Student: The target is an EAL domain-containing protein from Enterobacterales.

Target sequence: LYNSQFRFVKLDRFLLWDFMKKSGGEGLMRALLRFFYLNQYKVIIEGVETPEHKKWLDEMPYYALQGKLWKESSIKDLN

Starting binder sequence: SIPTLTLSIEMIDLDDKEKPGKPREVLVYIKAPTKELVKAFKDSEDDVVEVFRKNNYKVIKLEITLKN

This is the structural model for those sequences.
Amino acid sequence: LYNSQFRFVKLDRFLLWDFMKKSGGEGLMRALLRFFYLNQYKVIIEGVETPEHKKWLDEMPYYALQGKLWKESSIKDLN
Amino acid sequence: SIPTLTLSIEMIDLDDKEKPGKPREVLVYIKAPTKELVKAFKDSEDDVVEVFRKNNYKVIKLEITLKN
Repeated sequence: LYNSQFRFVKLDRFLLWDFMKKSGGEGLMRALLRFFYLNQYKVIIEGVETPEHKKWLDEMPYYALQGKLWKESSIKDLN
Repeated sequence: SIPTLTLSIEMIDLDDKEKPGKPREVLVYIKAPTKELVKAFKDSEDDVVEVFRKNNYKVIKLEITLKN
């Protein structure tokens, strides 16, 4: 399989939180994620601690999310 | 080989006041975790600047360095 060369990169929580505060931050995040995909990286986004963080990332091409939201009770509360 | 590598991006807004109808001027610092990523960003500098421009940011300086 040719795609076995994919690598992982994490975006730290401050990147997520800063982009959420900035005008145009959604567009910047989408472009960054597209850049990584085109360069054979799968992106893990850190710092997802609230449903608002998760909703802000809806429909964005990340590989996985990490943060307090996926503690036991938080994940169940989102269903 | 490190299984997970962390990227950092810092944007410094040069405008302390909003200027209606004008893009915000920013300094952008990308600290990439590998030389391959540094090169990829440097090879794509025009595209990076264009992404910021489309989101109403004028990039005054784009610095891309290896994360230590």

Every structure and binding outcome here is a prediction from a modelled interface, not a measurement.

Would you expect the binder mutation L7V to destabilise the complex?

Tutor: Yes, the complex is likely destabilised. L7, on the binder's first strand, makes a backbone hydrogen bond with target K10 and rests against target L11 and F36. With valine, no reliable binding mode emerges, perhaps because it cannot reach those hydrophobic partners. The starting design remains the template, the best so far and the basis for the next step.

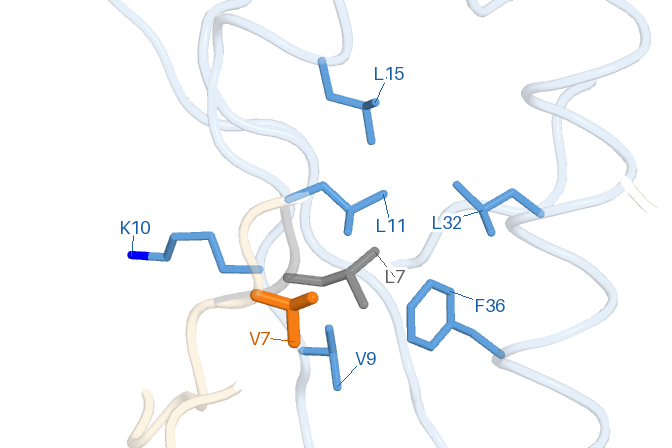
L7V beside target K10, L11 and F36, with the old side chain gray, the new one orange and target residues blue. The close-ups each come from a single predicted structure, whose polar contacts are dashed; the text follows the consensus of the predictions, so the two can differ.

Student: What is the verdict on M11K?

Tutor: Beneficial, by prediction. On the first strand, methionine lies against target F19, K22 and L28. Lysine gives these up and sits near the like charge of target K21. The binder shifts, gaining loop contacts with target F8, including a backbone hydrogen bond, and losing some with target K10 and D12. The lysine's own contacts do not explain the gain. M11K enters the template.

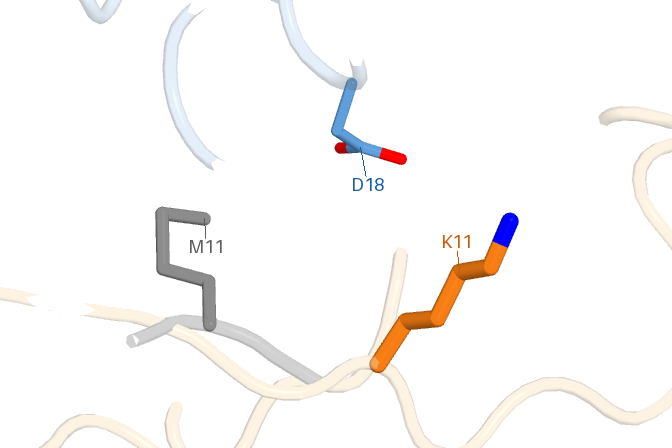
M11K near target D18, with the old binder laid onto the new pose.

Student: Is the variant with K11M and A40L a weaker or stronger partner for the target?

Tutor: Stronger, it appears. The pose shifts again, and methionine recovers target F19, K22 and L28. On the binder's helix, A40 has no lasting contact, whereas leucine reaches target F35 and N39. This new template differs from the start only by A40L, so leucine earns the gain over the start, probably by covering more hydrophobic surface.

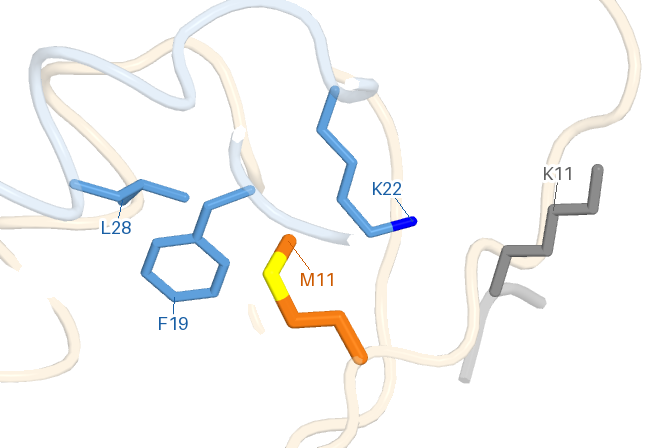
K11M with target F19, K22 and L28, the old binder laid onto the new pose.

Student: Does the N55L variant still hold onto the target as well as before?

Tutor: Yes, about as well, in the model. Either side chain at this helix position sits against target G27 and L28. Elsewhere, a salt bridge forms between binder D13 and target K22 and some packing is exchanged, with no clear net benefit. The template keeps N55.

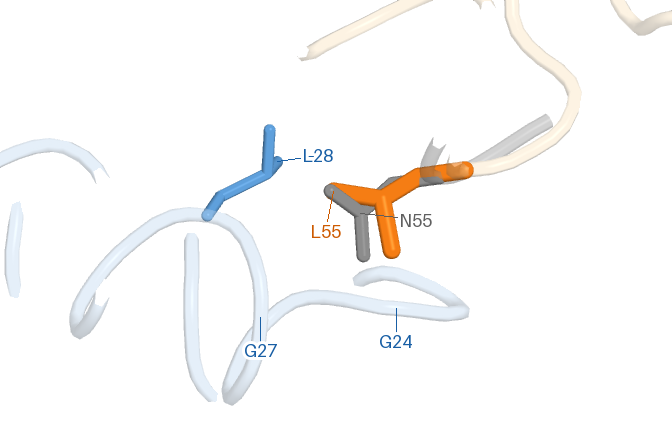
N55L beside target G24, G27 and L28.

Student: Would you expect L5F, S8Y and L37I together to destabilise the complex?

Tutor: Yes, it is likely destabilised severely. The binder adopts a different pose. Its loop position 5 loses a backbone hydrogen bond with target K10, and strand position 8 loses a hydrogen bond to target D12. On the helix, L37 nestles against target V9, F36 and Y41, while isoleucine only grazes Y41. No single mutation can be blamed, and none is kept.

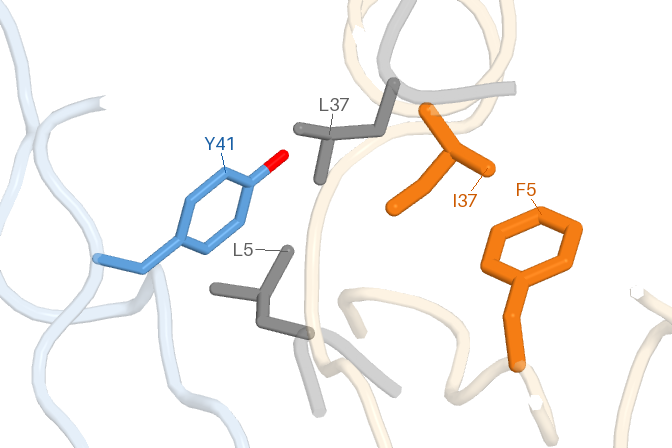
L37I and L5F with target Y41, the old binder laid onto the new pose.

Student: And the verdict on L7F, L40A and E50A?

Tutor: Predicted to be detrimental. F7 adds target V9, L15 and L32 to leucine's partners, though its backbone bond with target D12 goes. A40 keeps target F35 but loses N39, and helix position 50 has no stable contact either way. Undoing the helpful A40L may outweigh the wider reach of F7, but this step cannot separate them. The template stands.

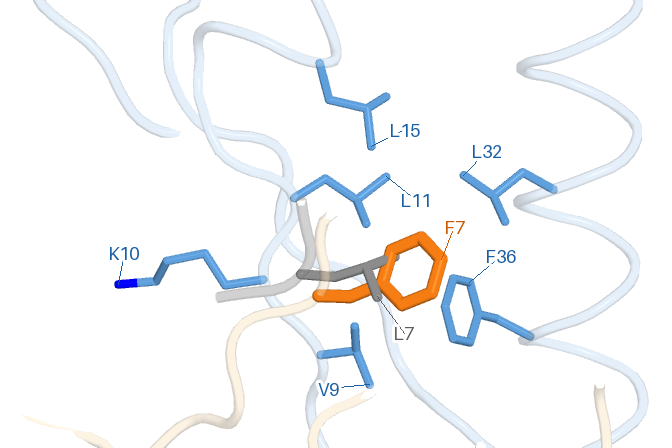
L7F among target V9, L11, L15, L32 and F36.

Student: Do I2M, L7Y and V51S make a weaker or stronger partner?

Tutor: Much weaker, it appears, with no dependable pose. In the template, loop residue I2 skims target K10, L7 meets target L11 and F36, and helix residue V51 meets target A31. Putting hydroxyl groups at the latter two hydrophobic sites could be costly, since buried polar groups need hydrogen-bond partners. All three mutations are dropped.

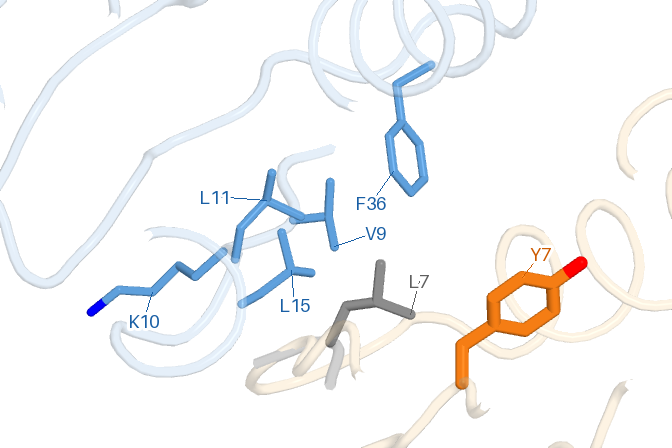
L7Y near target L11, L15 and F36, with the variant laid onto the earlier design's pose.

Student: Does the N55G variant hold on as well as the template?

Tutor: No, it is predicted to hold on far less well, and its placement becomes uncertain. Glycine removes the side chain that lies against target G27 and L28, and it tends to loosen helices. Since leucine is tolerated here, the position probably needs some bulk or helix support more than asparagine's amide. N55 stays.

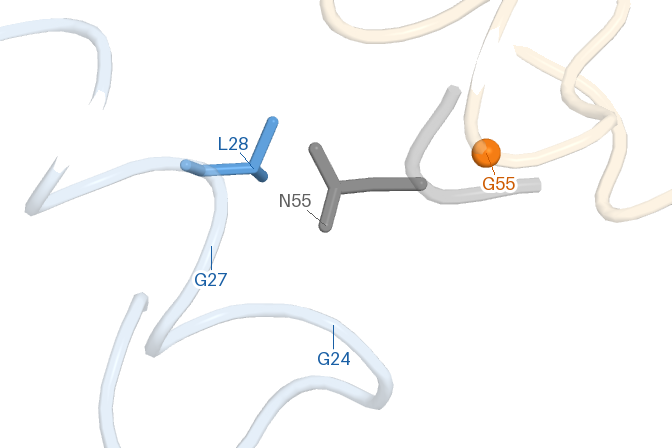
N55G near target G24, G27 and L28, with the variant laid onto the earlier design's pose.

Student: Would you expect L40G to destabilise the complex?

Tutor: Yes, likely by a large margin. The leucine that covers target F35 and N39 is gone, and the model finds no convincing arrangement. Designs with alanine here still dock, so glycine may also cost the helix some stability. The template retains L40.

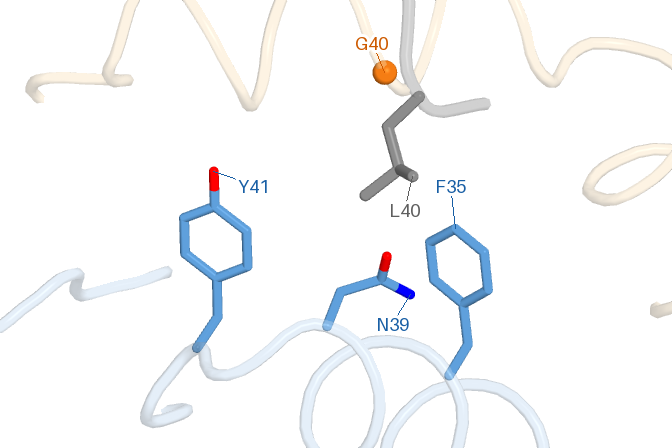
L40G beside target F35, N39 and Y41.

Student: What is the verdict on V51A, F52L and I64V?

Tutor: Strongly detrimental, by prediction. On the helix, V51 sits against target A31, whereas alanine only brushes A31 and L28. Position 52 still meets target L28 with its smaller leucine, and position 64, on the fourth strand, has no persistent target contact in either form. Trimming three hydrophobic side chains may loosen both the interface and the binder's fold. The template is unchanged.

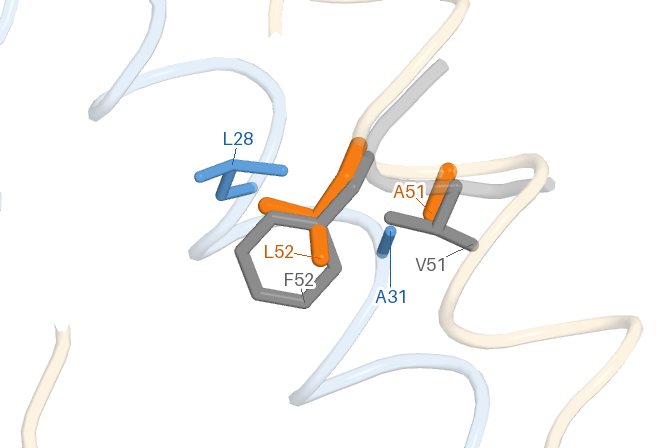
V51A and F52L beside target L28 and A31.

Student: Is the variant with L5Q, L37D and L40A a weaker or stronger partner?

Tutor: Far weaker, it appears. Q5 loses the backbone bond with target K10, and A40 lets go of target F35 and N39. D37 gains a salt bridge with target R7 and a hydrogen bond to target Y41, but leaves target V9 and F36. The new polar links seem unable to repay the lost packing, and nothing carries forward.

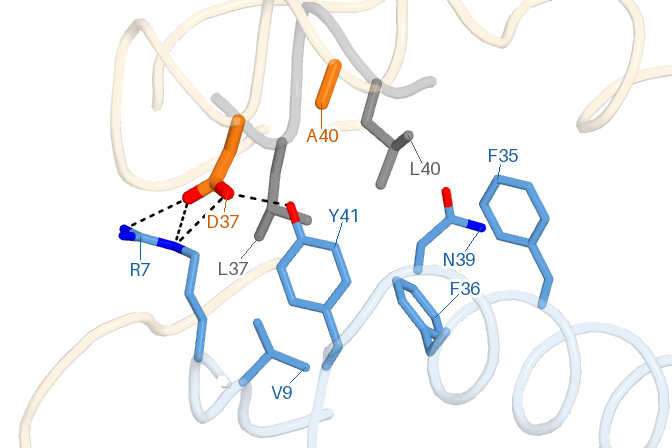
L37D and L40A with target R7, F35, F36, N39 and Y41.

Student: With L40T, F52K and N55L, does the binder hold on as well as before?

Tutor: No, its predicted hold is much poorer, and no trustworthy pose remains. N55L alone is about neutral, which points toward the other two mutations or the combination. Threonine offers target F35 less hydrophobic surface, and lysine puts a charge where F52 meets target L28; either could hurt. The template stays as it is.

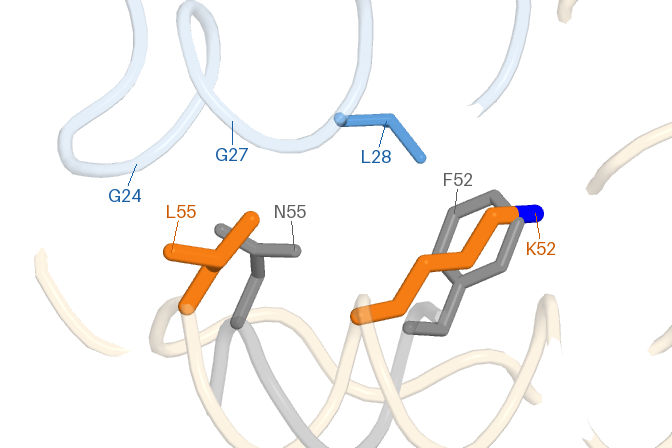
N55L and F52K near target G24, G27 and L28.

Student: Would you expect D47E to destabilise the complex?

Tutor: No, its stability likely stays about the same. D47, on the helix, makes no sustained contact with the target. Glutamate is one methylene longer and reaches target F35, but that touch apparently adds little. The template keeps D47.

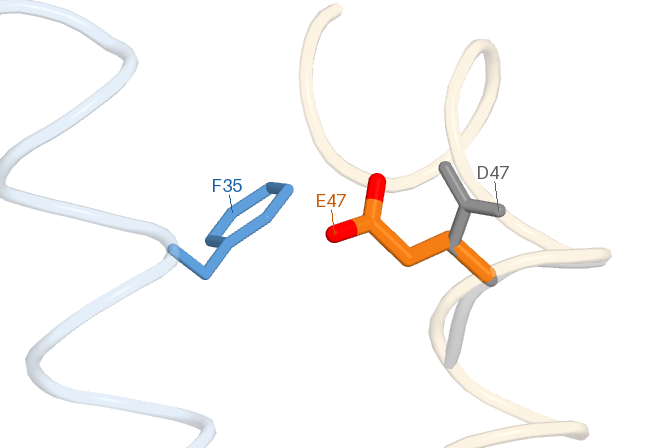
D47E beside target F35.

Student: And the verdict on L5G, L7F and D47E?

Tutor: Beneficial, the predictions say, and all three join the template. F7 spreads across target V9, L11, L15, L32 and F36 while keeping the backbone bonds with both target K10 and D12. G5 loses its backbone bond with target K10, and E47 reaches target F35. Fuller hydrophobic packing by F7 is a plausible cause, with L40 present this time, unlike in the earlier L7F variant. Still, no step isolates L7F or L5G.

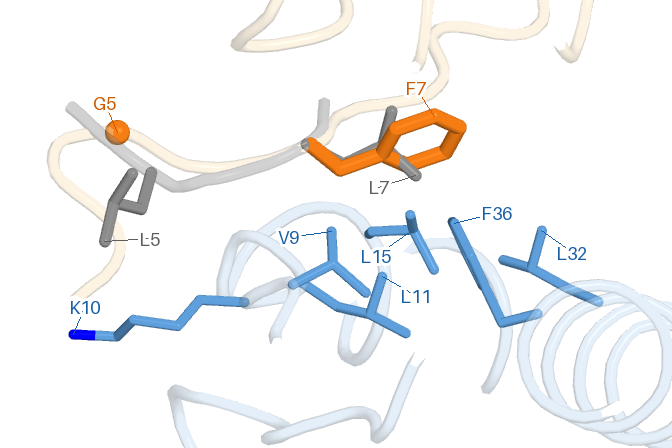
L7F and L5G with target V9, K10, L11, L15, L32 and F36.

Student: Do P3I and F7A make a weaker or stronger partner?

Tutor: Weaker, it appears. A7 keeps both backbone bonds but loses all of the ring's packing. In the loop, P3 leans on target F8 and K10, while isoleucine hardly reaches F8. This suggests that backbone pairing cannot replace side-chain packing, though either mutation may contribute. Neither is kept.

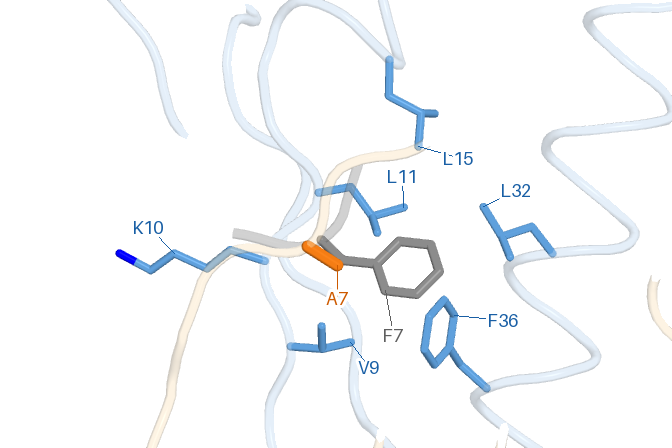
F7A among target V9, L11, L15, L32 and F36.

Student: Does the variant with L37A and F41L hold onto the target as well as the template?

Tutor: No, it is expected to hold on far less well. On the binder's helix, L37 meets target F36 and Y41, and F41 covers target L32, F35 and F36. Alanine keeps only a faint touch on target Y41, and the new leucine keeps only target F35. Binder F7 also loses target L15 and L32, so the whole hydrophobic cluster seems to loosen. The template stands.

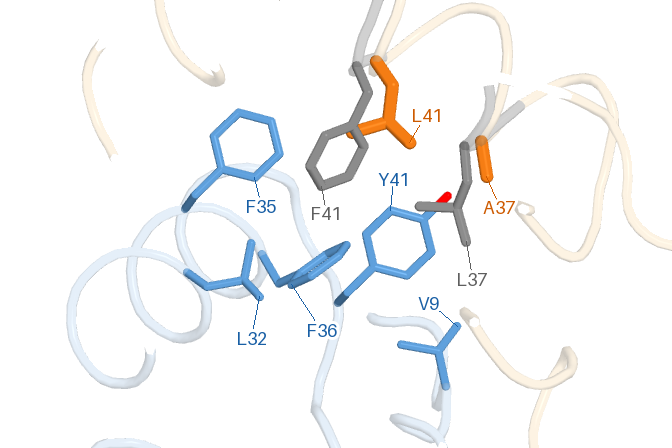
F41L and L37A with target L32, F35, F36 and Y41.

Student: Which design is best overall?

Tutor: The current template, which carries L5G, L7F, A40L and D47E relative to the start. It is predicted to bind far better than the starting design, with a confidently modelled interface.

Final sequence: SIPTGTFSIEMIDLDDKEKPGKPREVLVYIKAPTKELVKLFKDSEDEVVEVFRKNNYKVIKLEITLKN

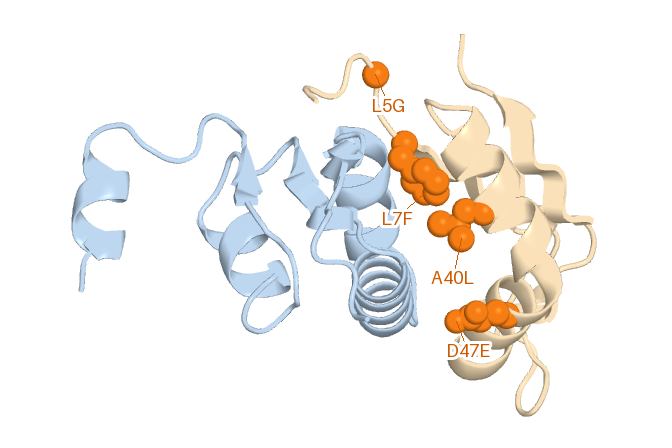
The whole final complex, with the target pale blue, the binder pale orange and side chains that differ from the start as orange spheres.

Student: So what does this target want from a binder?

Tutor: The predictions favor a strand that pairs with the target backbone at K10 and D12, beside a helix that covers the target's hydrophobic face. Binder position 7 suits a large nonpolar side chain, leucine or, in the best design, phenylalanine. Further along, binder I9 and M11 cover target L15, F19 and L28, although lysine at 11 also does well in a shifted pose.

On the binder's helix, they favor L37, L40 and F41 against the patch around target F35 and F36, with the clearest evidence for leucine at 40. Binder V51 and F52 cover target A31 and L28, and position 55 accepts asparagine or leucine. Binder Y57 hydrogen-bonds to the backbone of target S23, though no step tests it.

The predictions disfavor valine at binder position 7 and glycine at 40 or 55. Less directly, the combined mutations argue against tyrosine or alanine at 7, and against shrinking the helix's hydrophobic contacts or making them polar or charged, even when a new salt bridge forms.